# Fitting a helical minibinder to a Sphingomonas CBS domain-containing protein

Our starting design was a 75-residue minibinder, three helices and a short tail, set against a CBS domain-containing protein from Sphingomonas.

Target sequence: MGRARYRSSMIDLPPPAIEAATATGFAPALDTAYRYHIEQERDEAGVVRRYATDRTVRFRRTPTGLVAEMTIESVAGGLSDGPGAMFERAFATLRGRPILYRLSDQGEVIGVVEREALWATLLDAITAQGGGDPARTAMLQKLTTPLRALPERQQVAMLGSMLATLLAPDIVRRGVVPQHDVRQRATPPFDGGSDVTGTERVHAEGSVLVEEQRLSGDVVARGGQASGRRTSTITRRVDARTGLILAQQTIVRIESGAATSIATTRISQRQP

Starting binder: KSIVDKFADVVDEAVKGNLDEAIDLLFELFQYIEEQLSNPRSRPKALREVKELDKYIPKVIEYILKSALNGSTLF

Predicted structure:
């Protein structure tokens, strides 16, 4: 009796719907240049290396689906010449070369145009980092042999990661999420390392979704004994209308014995 | 130290975030594998050890490459 009048006769209109993002979480403006600056810093026990790139991404609809064109516009190198820098220099050789990605409607990379040639180019650039040293060139050839043999899907995932790091349509599809527990599990061969656990939440600031994630775990060396501590923090600011990263900071800190390793990545969308 | 043990050392340094050291140890591992395979006495065991590691070595190399491409040291 009273429930009918209470529900039906009072203002039982739903509150105005908060305008939802697209159902897919991914709706970039087409034919629009999105500019990104990515800074990477690694401090490995006091040896600091910085690396930065500028990338431009444009999206278009074609008869066969959604396509992204990404170009690495500039590269600024690091402070040291350690072995890790070889891979950064190899990656830099892609500068100025447009890379075309096929995307799902959900913003996932599902293909790379001219994938075989692009993959071979990247691996040849890695081998070229031997720089006239025959022994190092031979070792780089051995290192790239397993990469050349990767299945197509893994090659697409590797090449696509350069674009995927700029996108977060999954955060848009999830929307606002209260703080909850998360766990990142190690897989072989890293399963002797620690699992990391912590929290994640996503809140809204107007049309921006802000993801905050904090994880920690033990560093486990051979023999299964904890030998240090790993922490990471990730903050991502995502445009809820487009599914594009507006800003991101990732900090990974590893302390083991007296040594400390810190890796920081900052991504920012620049205004024209 | 065996091929498997040398690979474990590579993984240990990678897990600690010492990517330059992990890469140096990976090069030492590849050189050691070549030496072991070139010696008829050690070749049979070396082949078995390499086969055991065949599915893991690419994953470590992928981890290193992803770190260079995307700047994060995620597992």
């Amino acid at each position: 009796m009273g429930r009918a009048r209470y529900r039906s006769s009072m203002i039982d209109l739903p509150p105005p719907a908060i305008e939802a993002a697209t159902a897919t979480g991914f709706a970039p403006a087409l034919d629009t240049a999105y500019r990104y600056h990515i800074e990477q810093e690694r401090d490995e026990a006091g040896v600091v290396r910085r690396y930065a790139t500028d990338r431009t991404v444009r999206f278009r609809r074609t008869p066969t689906g959604l396509v992204a064109e990404m170009t690495i516009e500039s590269v600024a190198g690091g402070l040291s010449d350690g072995p890790g820098a070889m891979f950064e220099r190899a990656f830099a050789t892609l500068r100025g070369r447009p890379i075309l990605y096929r995307l799902s409607d959900q913003g996932e990379v599902i293909g790379v145009v001219e994938r075989e040639a692009l993959w071979a180019t990247l691996l040849d650039a890695i081998t070229a980092q031997g720089g006239g040293d025959p022994a190092r060139t031979a070792m780089l050839q051995k290192l790239t042999t397993p990469l050349r043999a990767l299945p197509e899907r893994q090659q697409v995932a590797m090449l696509g990661s350069m674009l995927a790091t700029l996108l977060a349509p999954d955060i848009v599809r999830r929307g606002v999420v209260p703080q909850h527990d998360v766990r990142q599990r190690a897989t072989p061969p890293f399963d002797g390392g620690s699992d990391v656990t912590g929290t994640e939440r996503v809140h809204a600031e107007g049309s921006v979704l802000v993801e905050e994630q904090r994880l920690s775990g033990d560093v486990v060396a051979r023999g299964g004994q904890a030998s240090g501590r790993r922490t990471s923090t990730i903050t991502r600011r995502v445009d809820a209308r487009t599914g594009l990263i507006l800003a991101q900071q990732t900090i990974v800190r590893i302390e083991s014995g007296a040594a400390t390793s810190i890796a920081t990545t900052r991504i920012s969308q620049r205004q024209p | 130290k065996s091929i498997v043990d040398k690979f474990a050392d590579v993984v240990d340094e990678a897990v600690k975030g010492n990517l330059d050291e992990a890469i140096d140890l990976l090069f030492e591992l590849f050189q050691y594998i070549e030496e072991q395979l070139s010696n008829p006495r050690s070749r049979p065991k070396a082949l078995r050890e390499v086969k055991e590691l065949d599915k893991y070595i690419p994953k470590v190399i992928e981890y290193i490459l992803k770190s260079a491409l995307n700047g994060s040291t995620l597992f």

The binder's first helix lay along the target's Pro189 and Phe190 and formed salt bridges to Arg222. Its second ran from the loop around target Pro83 to Leu143. Its third crossed a hydrophobic stretch of target helices that included Phe87, Phe91, Leu147 and Met158, and its tail reached Arg230.

Nothing here was measured: the structures were predicted, and every effect reflects how a computed interface scored. Each mutant was compared with the parent sequence, meaning the best design up to that point.

## 1. Ile23Thr and Ile61Ser

This double mutant scored below the parent sequence. In the binder's second helix, Ile23 had touched the target's Pro83 and Phe87; threonine traded Phe87 for Gly84. In the third, Ile61 had rested on target Leu143, Pro146 and Leu147; serine kept Leu147 and hydrogen-bonded to the Leu143 backbone. Polar groups probably covered this greasy surface poorly, though neither mutation was tested alone.

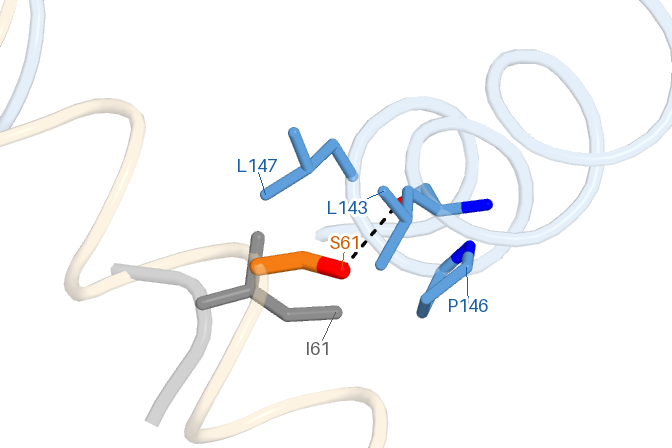
Ile61Ser beside target Leu143, Pro146 and Leu147, with the old side chain gray, the new one orange and the target's residues blue. Here and below, any dashes link polar atoms that lie close in one sampled model; the description keeps to bonds found in a majority of the models.

## 2. Asp5Glu and Thr73Ile

Together, Asp5Glu and Thr73Ile came in below the parent sequence. Asp5, in the first helix, had formed a salt bridge with target Arg222, whereas glutamate found no lasting partner. In the tail, Thr73 had only grazed target Arg230 and Val252, and isoleucine made a backbone hydrogen bond to Arg230. We could not tell which change was responsible.

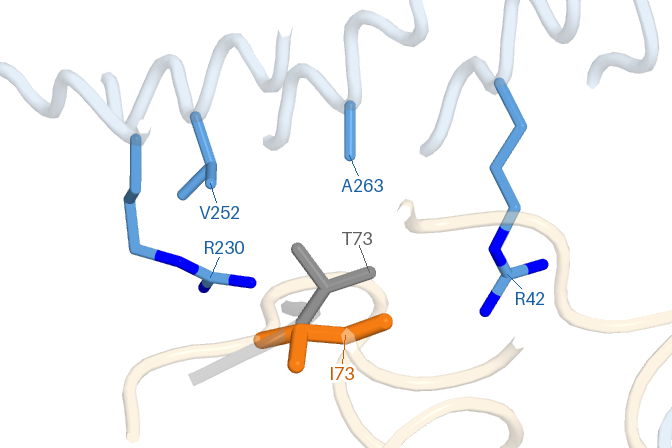
Thr73Ile with target Arg42, Arg230, Val252 and Ala263.

## 3. Glu62Arg

Reversing this charge in the third helix put the mutant below the parent sequence. Arginine kept glutamate's contact with target Leu150 and added a hydrogen bond to Gln154. However, binder Phe7 and Tyr56 lost their hold on target Pro189, so the local gain may have been paid for elsewhere.

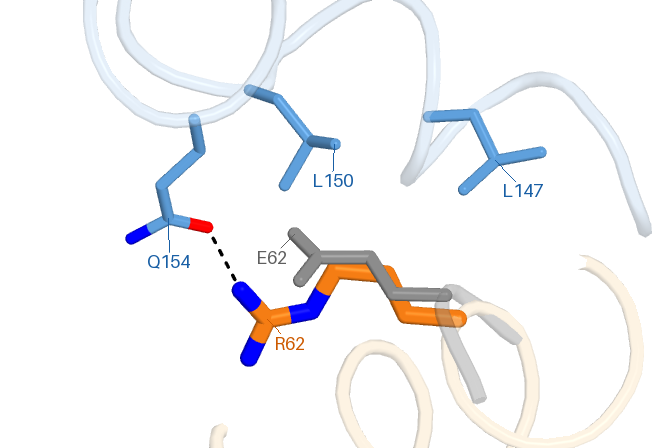
Glu62Arg near target Leu147, Leu150 and Gln154.

## 4. Leu65Trp

Leu65Trp scored above the parent sequence. From the third helix, leucine had reached only target Met158. Tryptophan added Phe87, Phe91 and Trp119, along with a hydrogen bond to the Met158 backbone. Its broad indole ring apparently filled an aromatic pocket that leucine had left partly empty, while also offering a hydrogen-bond donor. We carried Trp65 forward in the new parent sequence.

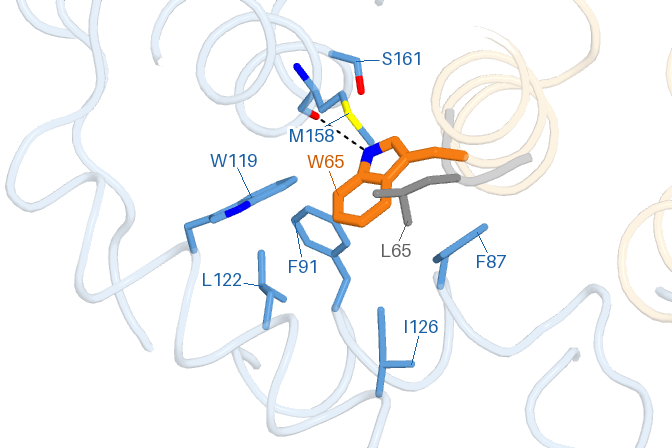
Leu65Trp among target Phe87, Phe91, Trp119, Leu122, Ile126, Met158 and Ser161.

## 5. Ile23Leu and Asn70Ser

This pair scored about level with the parent sequence and was not kept. Leu23 sat against target Pro83 and Met86, as isoleucine now did. At the end of the third helix, Ser70 gave up asparagine's contact with target Thr165 but still hydrogen-bonded to Ser161. Both swaps preserved the character of the side chain.

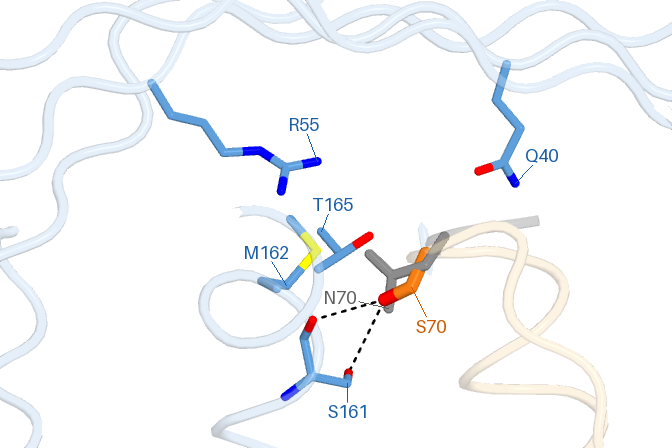
Asn70Ser with target Gln40, Arg55, Ser161, Met162 and Thr165.

## 6. Ile23Tyr

With tyrosine at position 23, the design fell below the parent sequence. The ring kept target Pro83 and exchanged Met86 for Gly84 and Phe87. Nearby, binder Asp20 lost Pro83 and its hydrogen bond to the Gly84 backbone, although it gained a salt bridge to Arg42. The bulkier residue may have disturbed the helix's fit against this loop.

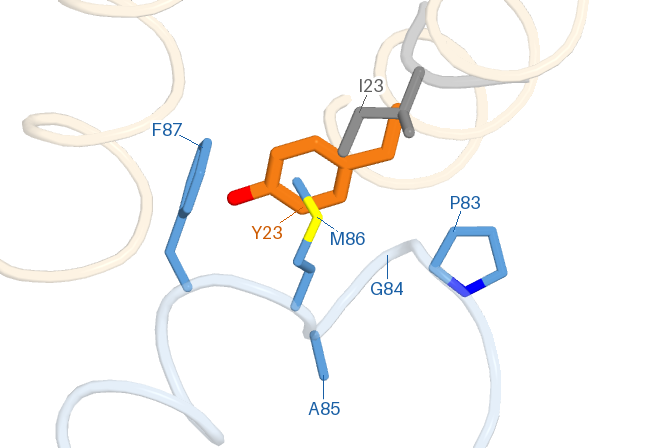
Ile23Tyr beside target Pro83, Gly84, Met86 and Phe87.

## 7. Phe75Ile

Changing the binder's terminal residue to isoleucine left the score essentially unchanged, so phenylalanine stayed. Phe75 had touched target Ala186, Phe190 and Arg230, while isoleucine settled against Val196 and Arg230. The tail seemed able to find another resting place without an aromatic ring.

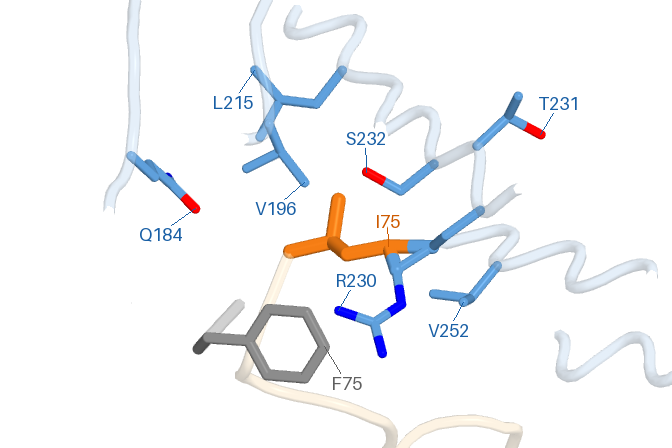
Phe75Ile near target Val196, Leu215 and Arg230, with the old binder laid onto the new pose.

## 8. Asn70Ser

On its own, Asn70Ser scored on a par with the parent sequence, which we retained. Serine lost target Thr165 and hydrogen-bonded to the backbone of Ser161. A smaller polar residue therefore seemed sufficient here, and the result suggested that Ile23Leu had also been roughly neutral.

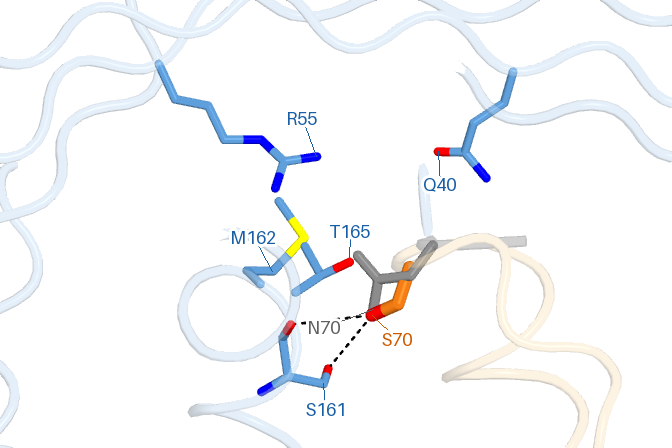
Asn70Ser alongside target Arg55, Ser161 and Thr165.

## 9. Asp5His and Tyr63Phe

These two mutations made no clear difference and were set aside. In the third helix, Phe63 met target Phe190 just as tyrosine had, suggesting that the hydroxyl was dispensable. His5 lost the salt bridge to target Arg222 without replacing it. That cast doubt on the bridge as the reason the earlier Asp5Glu pair had slipped.

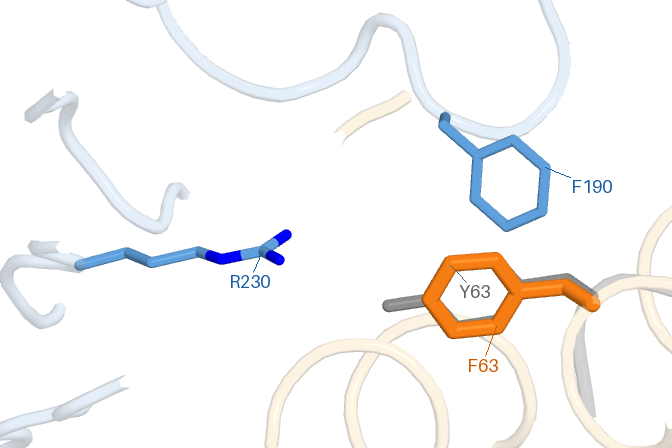
Tyr63Phe next to target Phe190 and Arg230.

## 10. Leu69Lys

The Leu69Lys mutant landed below the parent sequence. Late in the third helix, leucine had nestled among target Phe87, Glu88, Phe91 and Met162. Lysine kept only the last two and brought its positive charge close to target Arg55. Poorer packing and charge repulsion probably both contributed.

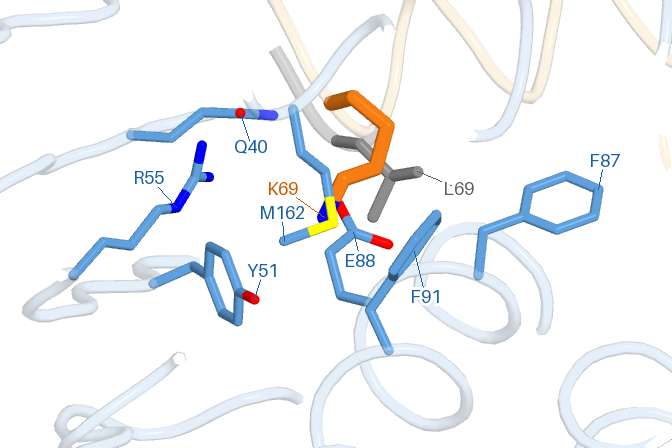
Leu69Lys among target Arg55, Phe87, Glu88, Phe91 and Met162.

## 11. Ala68Val and Leu74Pro

The score held roughly steady with this pair, and the parent sequence stood. Val68 kept alanine's backbone hydrogen bond to target Gln40 and added contacts with Gly84, Phe87 and Glu88. In the tail, Pro74 touched target Ile234 where leucine had touched Leu215. Binder Leu69 also lost target Met162, so gains and losses may have cancelled.

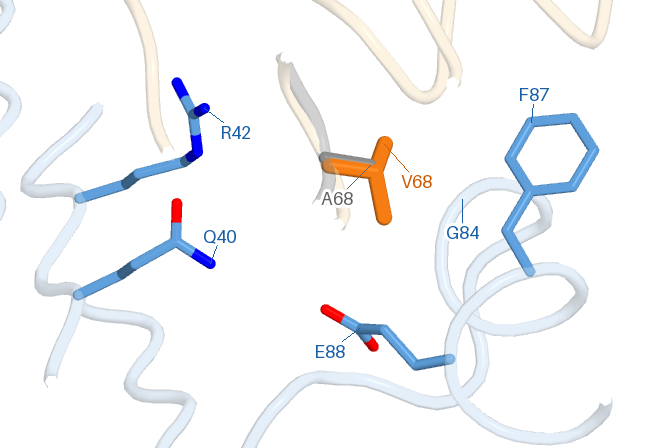
Ala68Val with target Gln40, Gly84, Phe87 and Glu88.

## 12. Gly71Leu

Leucine at position 71 scored below the parent sequence. Just beyond the third helix, glycine had made a backbone hydrogen bond to target Gln40; leucine made no persistent contact. Glycine can adopt backbone angles that other residues resist, and this turn into the tail may have needed that freedom.

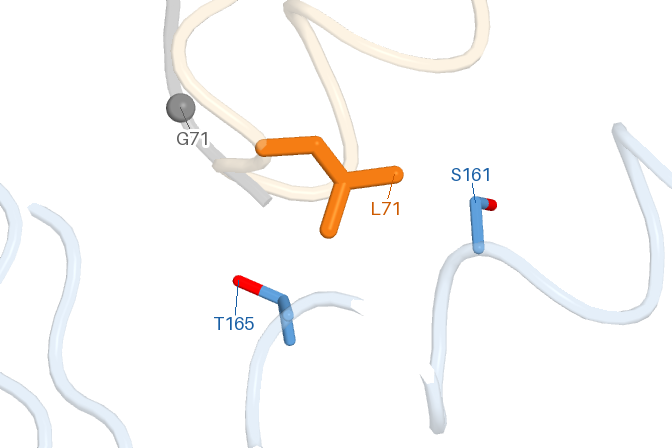
Gly71Leu near target Ser161 and Thr165, with the old binder laid onto the new pose.

## 13. Phe75Leu

Phe75Leu roughly tied with the parent sequence and was not adopted. Leucine retained target Phe190 but let go of Ala186 and Arg230. As with isoleucine, the particular contacts of the terminal residue appeared to matter little.

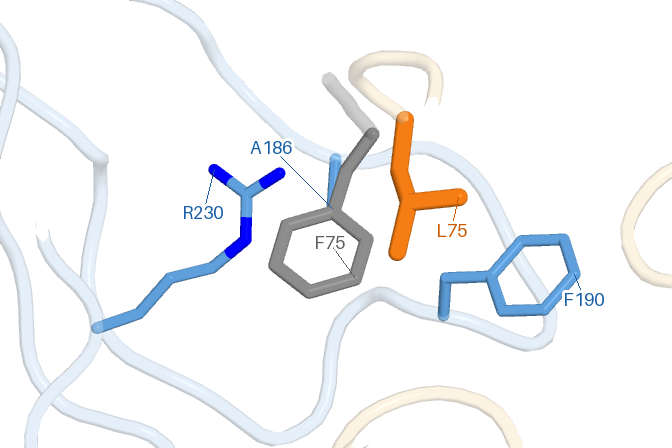
Phe75Leu beside target Ala186, Phe190 and Arg230.

## 14. Lys59Phe

Here the mutant dropped below the parent sequence. Lys59, in the third helix, had lain against target Pro189, while phenylalanine merely brushed Gln154, Pro189 and Phe190. Lysine's flexible carbon chain may have followed this loop more readily than a rigid ring could.

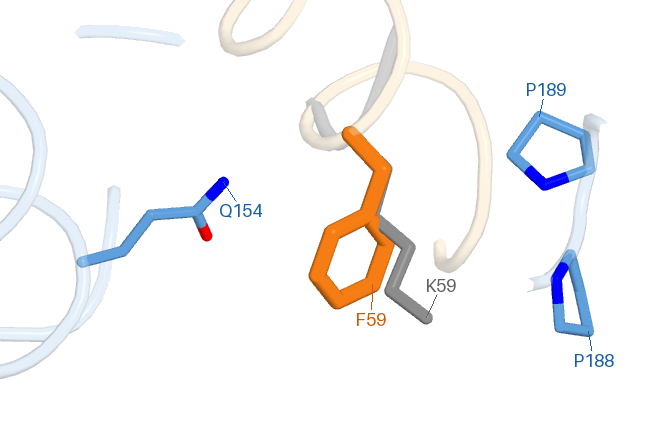
Lys59Phe near target Gln154, Pro188 and Pro189.

## 15. Val60Tyr

Val60Tyr scored far below the parent sequence. Both valine and tyrosine touched target Phe190 from the third helix, and the few shifts elsewhere did not explain so large a fall. One possibility was that the large ring crowded a space suited to a compact side chain.

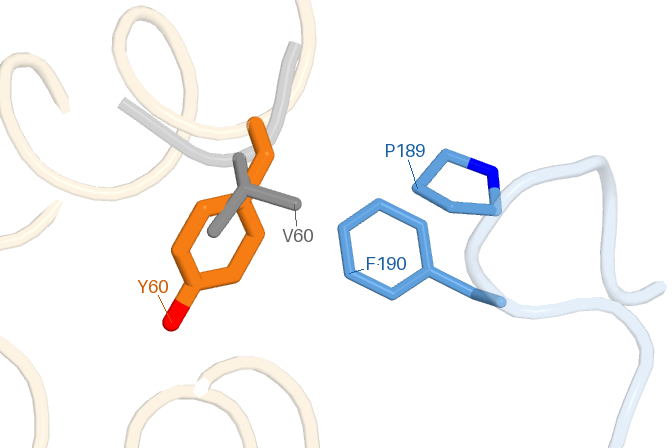
Val60Tyr against target Pro189 and Phe190.

## 16. Ile23Val and Ile64Met

This combination rose above the parent sequence and replaced it. Val23 kept target Pro83 and Met86, and Met64, in the third helix, kept Phe87. Around them, binder Leu19 moved from target Arg42 to Gly84, and Asp20 gained Gly82. A smaller residue beside a more flexible one may have let the helices settle better, but we could not credit either mutation alone.

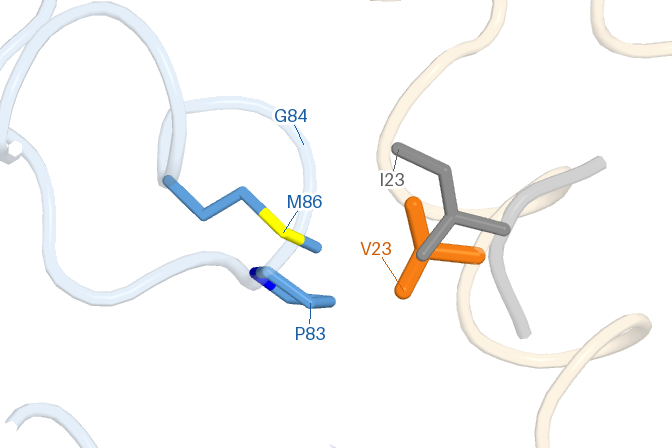
Ile23Val beside target Pro83, Gly84 and Met86.

## 17. Asp5Trp and Phe75Tyr

This mutant scored about the same as the new parent sequence and was not taken forward. Trp5 leaned on target Arg222 in place of the salt bridge. Phe75 had by now been resting on target Gln184 and Ala186; tyrosine spread across Ala186, Phe190, Val196 and Arg230. Once again, both ends of the binder appeared tolerant.

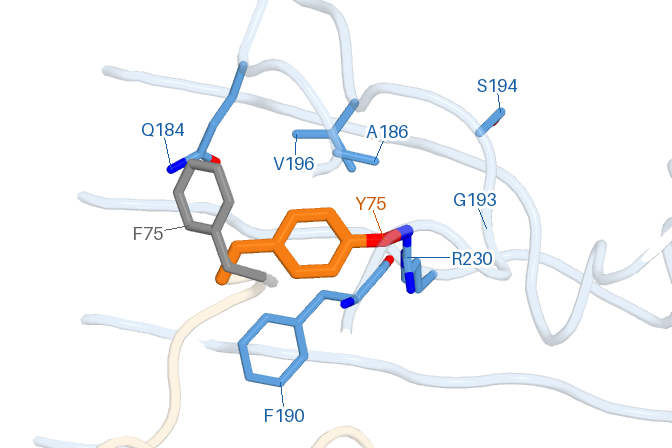
Phe75Tyr among target Gln184, Ala186, Phe190, Val196 and Arg230.

## What the predictions favored

The best design carried Ile23Val, Ile64Met and Leu65Trp. It scored far above the starting design, and its interface was predicted with confidence.

Final binder: KSIVDKFADVVDEAVKGNLDEAVDLLFELFQYIEEQLSNPRSRPKALREVKELDKYIPKVIEYMWKSALNGSTLF

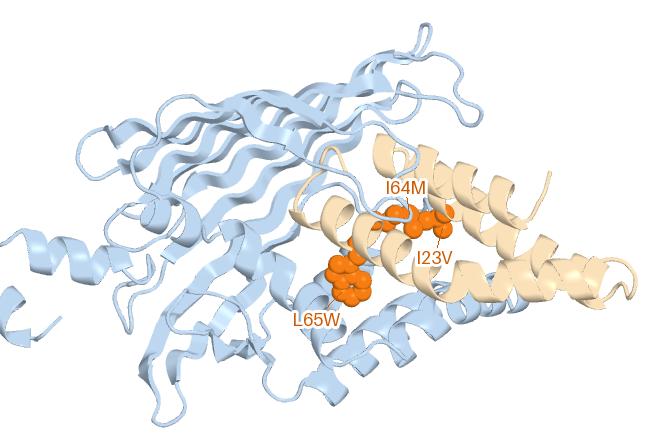
The whole final complex, with the target pale blue, the binder pale orange and the side chains that differ from the start as orange spheres.

Above all, the predictions favored filling the target's hydrophobic center from the third helix. Tryptophan at binder position 65 reached target Phe87, Phe91, Trp119, Leu122 and Met158, and was the only mutation shown to help on its own. Around it, nonpolar Ile61, Met64 and Leu69 all met Phe87, while Phe27 and Phe30, never varied, covered target Leu143.

The flanks favored a close fit over bulk. Binder position 23 suited a modest aliphatic residue against target Pro83 and Met86, next to Asp20 and its salt bridge with target Arg49. The target's Pro189 and Phe190 loop suited compact Val60, flexible Lys59 and either ring tested at position 63. Toward the tail, asparagine or serine at 70 could hydrogen-bond to target Ser161, and glycine was preferred at 71. Positions 5 and 75 seemed to leave room for choice.

The changes to avoid were tyrosine at 23 and especially at 60, phenylalanine at 59, leucine at 71, positive charge at 62 or 69, and small polar residues at 23 and 61 together. For this target, the predictions favored one large aromatic side chain in the pocket, with well-fitted nonpolar residues around it.